# Changes to an antibody Fv against a Spiroplasmavirus-related protein

Target, a Spiroplasmavirus-related protein from Spiroplasma (possibly a single domain): MYNNNKPQHRFNKKNEQFINDEKFLLASKQPQLKTVTSKDGQIRDLCEFWVLHNGEEVQCVVWNDLAQKLNAEFNLESFTAITITYKKNFNDFTGKTRYSVRDFAFTN

Starting heavy and light variable domains: VH: QVQLQQSGAELVRPGTSVKMSCKAAGYFFSRRVLGWIKQRPGHGLEWIGDIDLDNGKINYNEKFKVKATLTADTSSVTAYMQLSSLTSEDSAIYYCTRNGVFFINYWGQGTLVTVSA VL: DIVMTQSPSSLAMSVGQKVTLSCKSSQSLLKSKRDSKLLAWYQQKPGQSPKMLVYFNSARISGVPDRFIGSGSGTDFTLTISSVQAEDLADYFCQQYHNDKFTFGAGTKLELK

Backbone model:
């Protein structure tokens, strides 16, 4: 299922690998910048944003400096798409999958 | 793999009600929205409505708001549709769907309802 | 309410020919650049459920062959099959989204000679 550019399934979240530079259409939902405090007291920025995977809305998360950058650069009047480097994270409690993003570039 | 398993075919009399089910299996993304679509020969595809399993919000096509009642069981990830006061116009295949934001990403196998006197 | 009109209602083609299916909306979708693209195309092969081929006007679902090309704007949209194959025998439906409503065309039946 996975390859270096287009990975495939195994549905154990520990086995997910980063997918490089995949293009997605942006969903209409505005990003949500948040600040969270971790168990060790560190303050971390988090930005939630949404892309379309085959027309379905997928929640993406980006952290720290990239969270600030994404929130500031997000503009649906300027961009229709985003290229992301990400991994898939499955939440056993909700049954939902979201993308953890470590790099991005807005595009059209 | 995403799957939508619908209940079996129904042969029913006019004036009665029928209730069909749709169980979703596999992963979801950010939304859990299940919908229903009617198909009759010569009438194409008609959207009936959908239900959001996360917040319980129901959207109906106004044409079907009296005919159809949508419910769900979130713990079993199952949507239900009840059709009331059945007539021959209700004879159709009814598809369960998994809805994206603007489009219909997955379709069940369909439930055939035949209304016969 | 919006009406989606598809033409032709049916069409018979030979393998390898180019086919263009038309879908017209009774109302323009030009509120914003993105809203003009809230259109999808579905394929329904005989005895099967519909499946989405194209969403957001021109984006192909993963695994859909490159011969399926969605385009258009405003009220006029097309699905082009650049070189029809035997497995493309199906009914084709367009669908738009507006005000929380899904509206479908009546479909085009594609038959092979």

The site centres on target residues 52 to 59, a turn at Asn54 and Gly55 with its adjoining strands, and also takes in residues 25 to 29 and 94 to 99. Heavy CDR-H1 lies along Glu57 and Gly95 to Thr97, while CDR-H3 and the light chain meet the turn. Binder residues are labelled heavy or light and numbered sequentially along each chain, without an antibody numbering scheme; all others belong to the target.

Every structure and every shift in binding here is computed, not measured. Each round is compared with the template, the best design up to that point.

## Round 1: light Tyr55 to Gln

There is reason to expect that light Tyr55 to Gln makes binding much weaker. This framework tyrosine rests against Asn54 and Gly55 and hydrogen bonds to the Asn54 backbone. Glutamine can hydrogen bond but has no flat ring to cover the turn, which may be why the variant cannot be placed reliably on the target. The template stays.

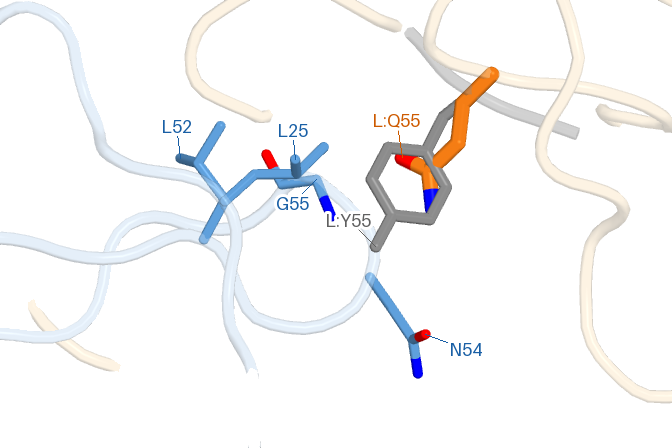
Light Tyr55 to Gln near Leu25, Leu52, Asn54 and Gly55, with the old side chain gray, the new one orange and target residues blue. Dashes in these pictures mark polar contacts in a single prediction; the text counts only contacts that most of the models share.

## Round 2: heavy Arg31 to Ile

Where heavy Arg31 becomes Ile, predicted affinity falls steeply, and no dependable binding position emerges. This CDR-H1 arginine only grazes Glu57, so direct contacts do not explain the size of the loss, though positive charge may help near an acidic strand. Arginine is kept.

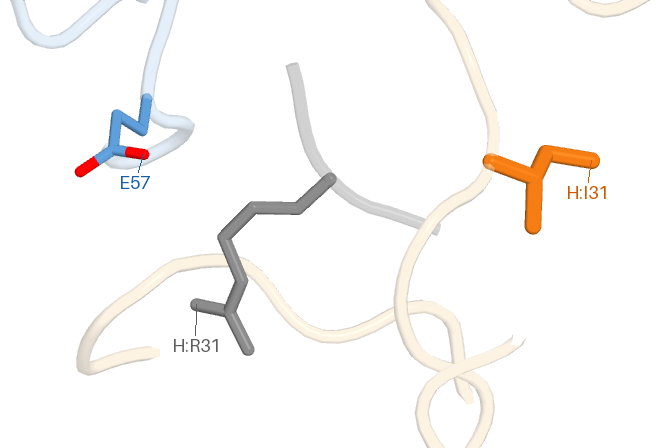
Heavy Arg31 to Ile beside Glu57, with the variant laid onto the template's pose.

## Round 3: heavy Phe28 to Leu and Phe29 to Pro

Together, heavy Phe28 to Leu and Phe29 to Pro push predicted binding far downward, leaving the complex uncertain. In the template, heavy Phe28 pairs its backbone with Gly95 and Thr97, and heavy Phe29 nestles against His53, Glu56, Val58, Thr97 and Tyr99. Proline removes that aromatic ring and restricts the backbone, but the two effects are not separated. Both changes are dropped.

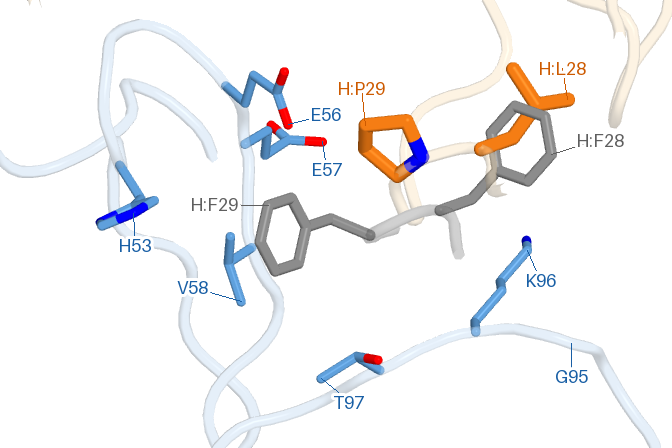
Heavy Phe28 to Leu and Phe29 to Pro near His53, Glu56, Val58, Gly95 and Thr97.

## Round 4: heavy Phe103 to Leu

Heavy Phe103 to Leu seems binding-neutral in the prediction. The CDR-H3 phenylalanine just brushes Gly55, whereas leucine sits against it. Light Arg34 gains a hydrogen bond to Ser28, and light Tyr55 one to the Gly55 backbone. These extra contacts bring no net benefit, and the template stands.

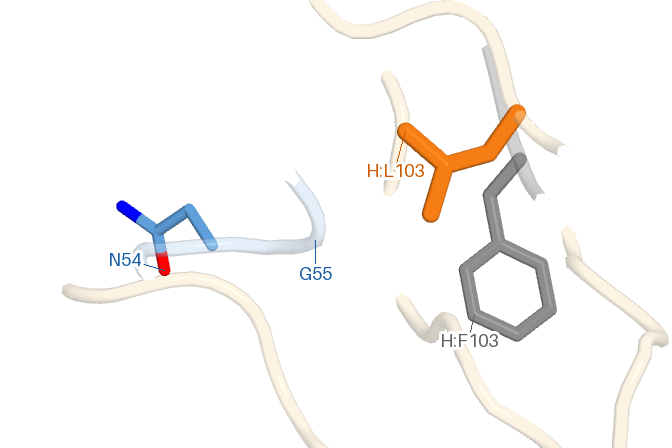
Heavy Phe103 to Leu beside Asn54 and Gly55.

## Round 5: heavy Asp54 to Arg

The heavy Asp54 to Arg form is predicted to grip the target far less tightly, with no trustworthy placement. The CDR-H2 aspartate makes a salt bridge with Lys96. Arginine reverses the charge, probably turning attraction into repulsion. Aspartate stays.

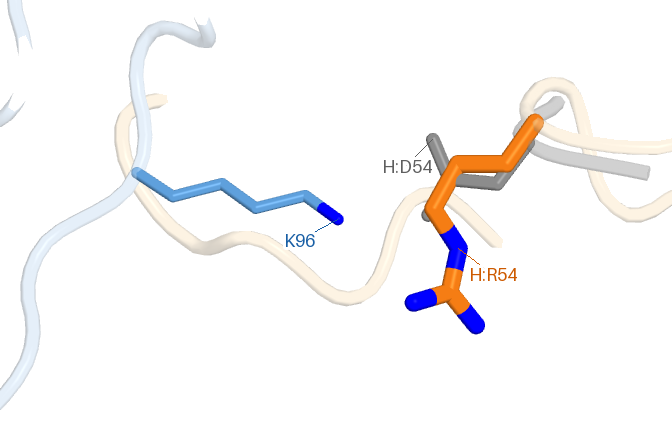
Heavy Asp54 to Arg beside Lys96, with the variant laid onto the template's pose.

## Round 6: heavy Val101 to Glu

Given heavy Val101 to Glu, the binder is expected to bind better. Valine in this CDR-H3 position simply leans on Glu57. Glutamate keeps that contact, bonds to Glu57 through its backbone and hydrogen bonds to Ser28. Heavy Phe102 now meets Ser28, and light Arg34 meets Leu76. These gains apparently outweigh placing a negative charge near Glu57, and this becomes the template.

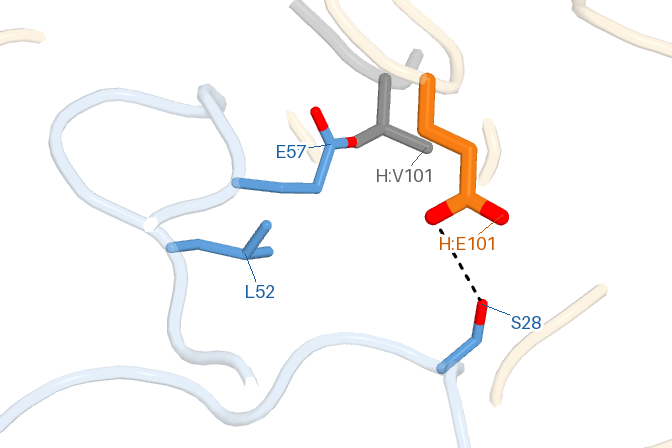
Heavy Val101 to Glu among Ser28, Leu52 and Glu57.

## Round 7: light Tyr55 to Asn

Light Tyr55 to Asn can be expected to weaken binding greatly, and the model finds no convincing complex. In this template the tyrosine covers Asn54 and Gly55 without its earlier hydrogen bond. With glutamine also faring badly, the broad ring looks more important than polarity. Tyrosine is retained.

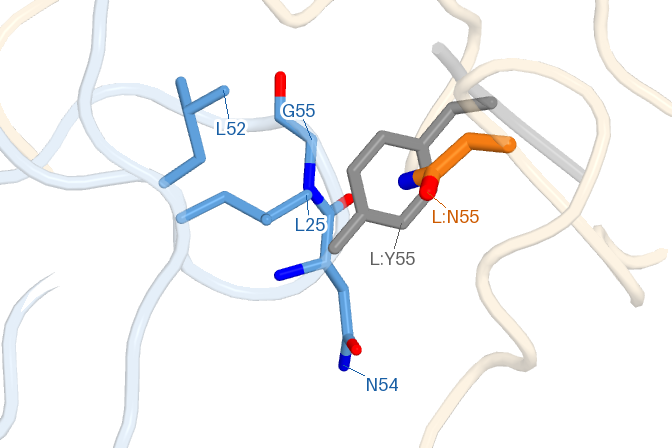
Light Tyr55 to Asn near Leu25, Leu52, Asn54 and Gly55.

## Round 8: heavy Gly100 to His

Where heavy Gly100 becomes His, modelled affinity drops sharply and the binder's position is unresolved. The CDR-H3 glycine makes only marginal contact with Glu57. A ring may crowd the target strand, or the loop may need glycine's flexibility. The template is unchanged.

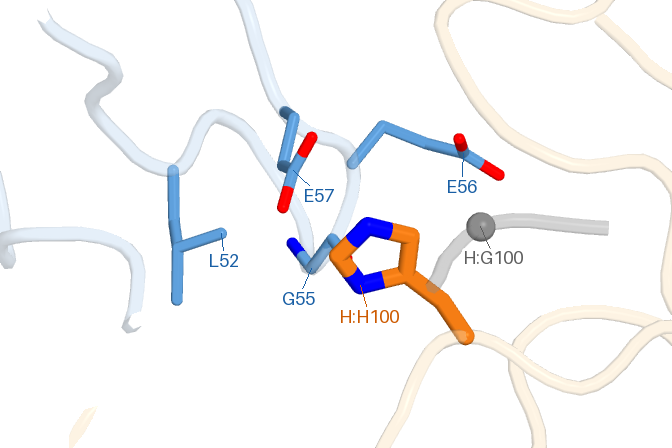
Heavy Gly100 to His near Leu52, Gly55, Glu56 and Glu57.

## Round 9: light Ser62 to Gly

Light Ser62 to Gly moves predicted binding essentially nowhere. This CDR-L2 serine hydrogen bonds to Asn54 through both side chain and backbone, and glycine keeps the backbone bond. Heavy Arg32 also loses its close like-charge approach to Lys96. The hydroxyl appears dispensable, but with no gain, serine remains.

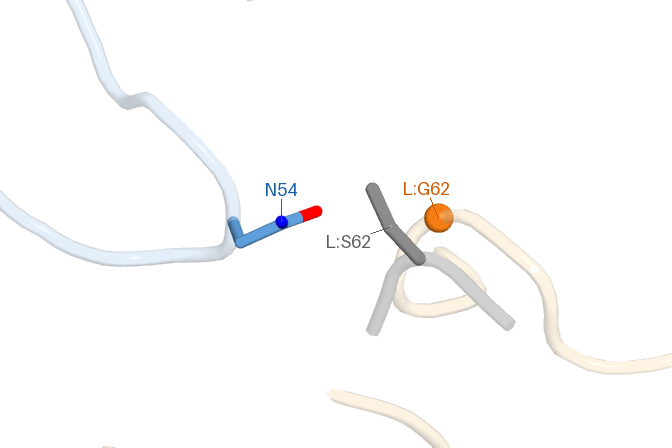
Light Ser62 to Gly beside Asn54.

## Round 10: heavy Asp54 to Tyr

Heavy Asp54 to Tyr seems to hurt predicted binding. Tyrosine lies against Lys96 but cannot replace the salt bridge. Heavy Phe28 loses its backbone bond to Gly95 and heavy Arg32 leaves Lys96, although light Arg34 gains contact with Ser28. A neutral ring costs less than arginine did, consistent with a preference for negative charge here. Aspartate is kept.

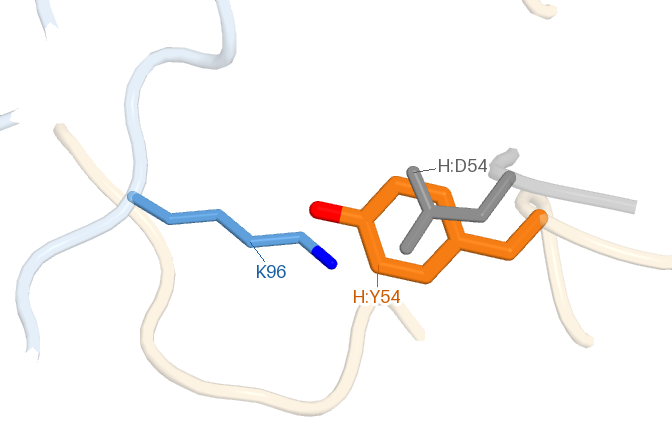
Heavy Asp54 to Tyr beside Lys96.

## Round 11: heavy Arg31 to His and Gly100 to Tyr

The form with heavy Arg31 to His and Gly100 to Tyr grips less tightly in the model. In this template heavy Arg31 forms a salt bridge with Glu57, which histidine trades for a hydrogen bond. The new tyrosine contacts Leu52 and hydrogen bonds to Glu57, and heavy Asn105 gains bonds to Gly55 and Glu56.

However, heavy Phe28 loses its backbone pairing with Gly95 and Thr97, and heavy Phe29 leaves His53. The new contacts seem to come at the expense of CDR-H1, though either change could be responsible. Neither is kept.

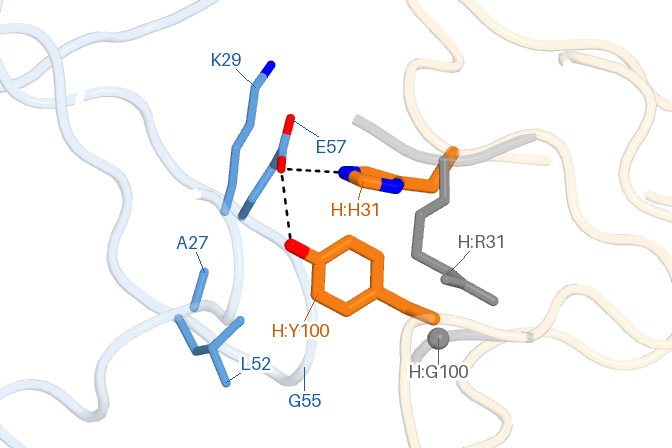
Heavy Arg31 to His and Gly100 to Tyr near Leu52, Gly55 and Glu57, with the template laid onto the new pose.

## Round 12: heavy Phe103 to Tyr

If the binder is given heavy Phe103 to Tyr, it is predicted to bind better. Tyrosine settles against Gly55, which phenylalanine hardly reaches. Light Tyr55 extends its contacts to Leu25 and Leu52, and light Arg34 gains a hydrogen bond to Ser28 as heavy Glu101 loses its own.

Leucine, on an earlier template, gave the same Gly55 and Ser28 contacts without benefit, so the wider hydrophobic packing of light Tyr55 may be the difference. This variant becomes the template.

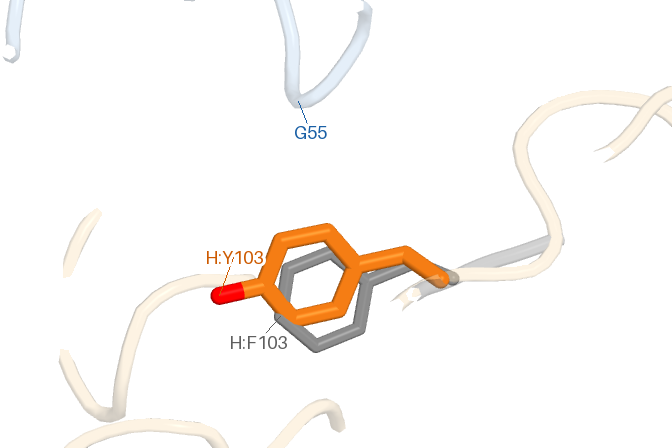
Heavy Phe103 to Tyr beside Gly55.

## Round 13: heavy Ser30 to Asn and Gly100 to Pro

There is reason to expect much weaker binding from heavy Ser30 to Asn with Gly100 to Pro. The serine's backbone bonds to the Glu57 backbone and to Lys96. Asparagine gives up both links, bonding to Glu56 instead while keeping a side-chain bond to the Glu57 backbone. Proline presses on Glu56, and heavy Phe28 loses its bond to Gly95. CDR-H1 appears displaced, but the blame cannot be assigned to one change. The template stays.

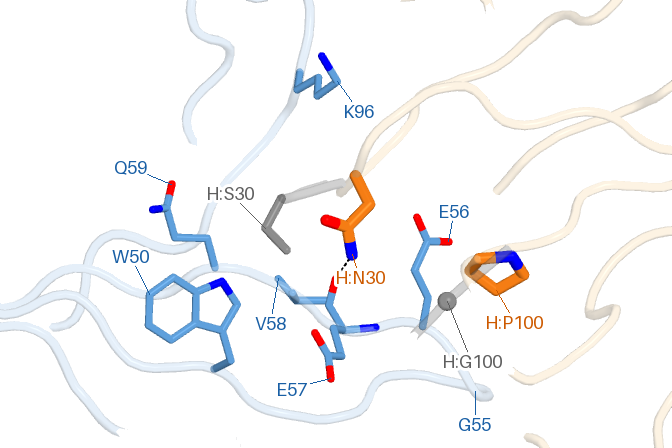
Heavy Ser30 to Asn and Gly100 to Pro near Trp50, Glu56, Glu57 and Lys96.

## Round 14: heavy Ser30 to Asp and light Ile61 to Val

Where heavy Ser30 becomes Asp and light Ile61 becomes Val, predicted affinity climbs. Aspartate preserves the backbone links to Glu57 and Lys96, while its side chain gives up serine's bond to the Glu57 backbone, rests against Trp50 and hydrogen bonds to it. The indole NH is a natural partner for a carboxylate. Valine in CDR-L2 touches Asn54 as isoleucine does, and heavy Tyr27 regains contact with Phe90. The Trp50 contact is a plausible contributor, but neither change is tested alone. Both enter the template.

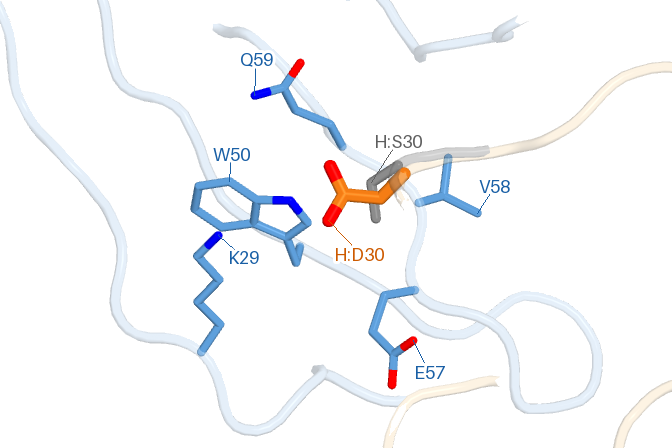
Heavy Ser30 to Asp near Trp50, Glu57, Val58 and Gln59.

## Round 15: heavy Gly100 to Ser and light Arg34 to His

Heavy Gly100 to Ser with light Arg34 to His leaves computed binding about where it was. Serine adds a hydrogen bond to the Gly55 backbone and contact with Glu56. In CDR-L1, histidine merely rests on Ser28, giving up arginine's bonds to Leu26 and Ser28 and its reach to Leu76. A gain and a loss may cancel, or both may be minor. Neither is carried forward.

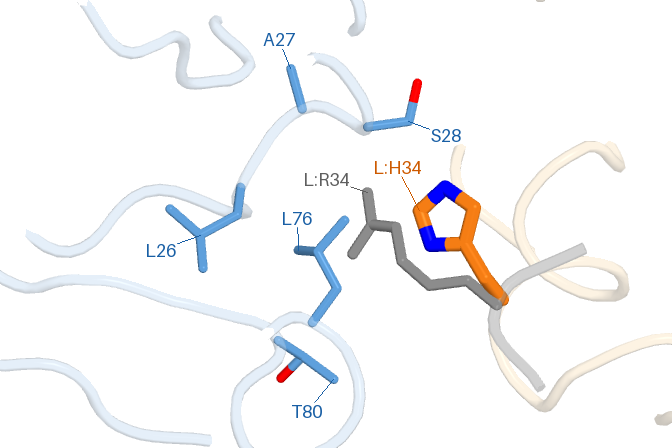
Light Arg34 to His near Leu26, Ser28 and Leu76.

## Round 16: heavy Phe29 to Tyr

Heavy Phe29 to Tyr looks neutral for predicted binding. Either ring sits against His53, Glu56, Val58 and Thr97, and the added hydroxyl finds no hydrogen-bond partner on the target. Phenylalanine stays.

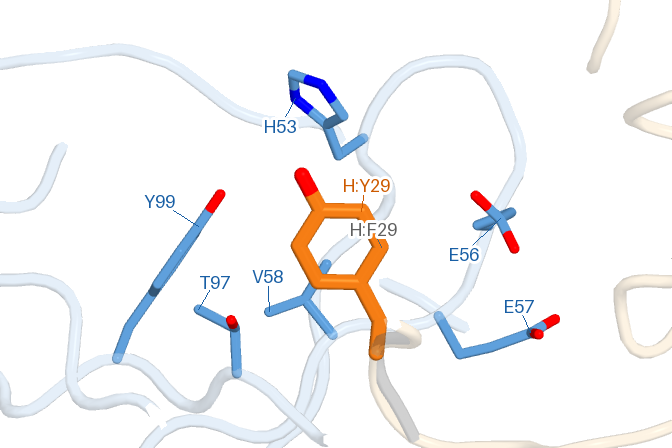
Heavy Phe29 to Tyr among His53, Glu56, Val58 and Thr97.

## Round 17: heavy Gly100 to Trp

The heavy Gly100 to Trp form is expected to hold the target far less tightly, and it cannot be positioned with confidence. Glycine only skims Gly55 and Glu57. As with histidine, a bulky ring probably does not fit without disturbing the surrounding interface. Glycine is retained.

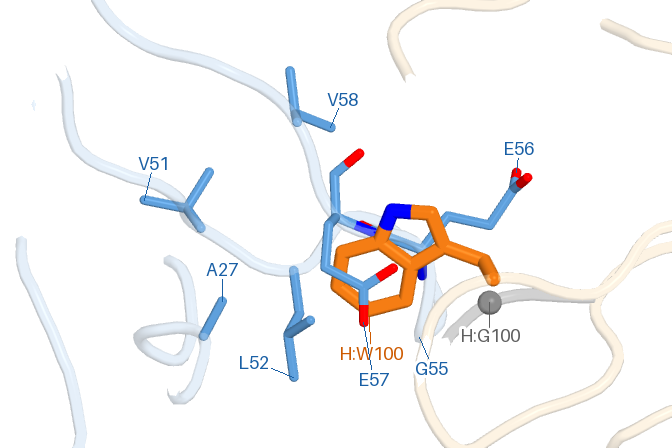
Heavy Gly100 to Trp near Leu52, Gly55, Glu56 and Glu57, with the variant laid onto the template's pose.

## The resulting design

The best design is the template from round 14, carrying heavy Ser30 to Asp, Val101 to Glu and Phe103 to Tyr, plus light Ile61 to Val. It is predicted to bind far better than the starting design, with a confidently modelled interface.

Final sequences: VH: QVQLQQSGAELVRPGTSVKMSCKAAGYFFDRRVLGWIKQRPGHGLEWIGDIDLDNGKINYNEKFKVKATLTADTSSVTAYMQLSSLTSEDSAIYYCTRNGEFYINYWGQGTLVTVSA VL: DIVMTQSPSSLAMSVGQKVTLSCKSSQSLLKSKRDSKLLAWYQQKPGQSPKMLVYFNSARVSGVPDRFIGSGSGTDFTLTISSVQAEDLADYFCQQYHNDKFTFGAGTKLELK

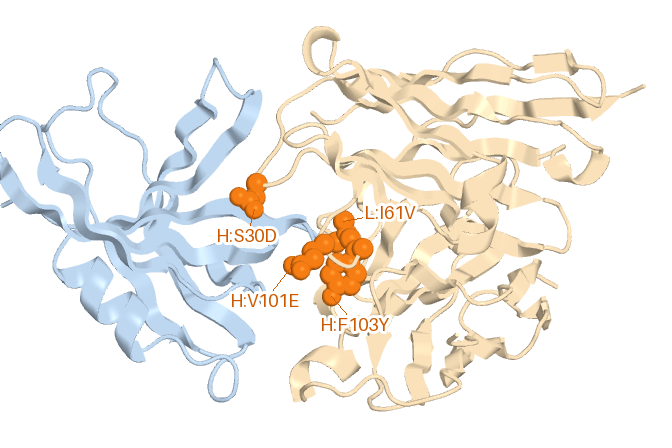
The whole final complex, with the target pale blue, the binder pale orange and side chains that differ from the start as orange spheres.

## What this target wants from a binder

The predictions favor a CDR-H1 whose backbone pairs with Gly95 and Thr97 through heavy 28 and with Glu57 through heavy 30. Heavy 29 suits Phe or Tyr. Asp at heavy 30 reaches Trp50, although its benefit is seen only alongside light Val61. Lys96 favors an acidic partner at heavy 54, and Glu56 keeps a salt bridge with heavy Arg98. Arginine is the best of the residues tried at heavy 31, near Glu57.

Around the Asn54 and Gly55 turn, the predictions favor tyrosine at light 55 and heavy 103. Heavy 101 does better as Glu than as Val despite nearby Glu57, and light 62 tolerates losing its hydroxyl. Heavy 100 is best kept small, as Gly or possibly Ser.

The predictions count against rings at heavy 100, amide side chains at light 55 and positive charge at heavy 54. They also count against extra contacts gained at the cost of the CDR-H1 backbone pairing.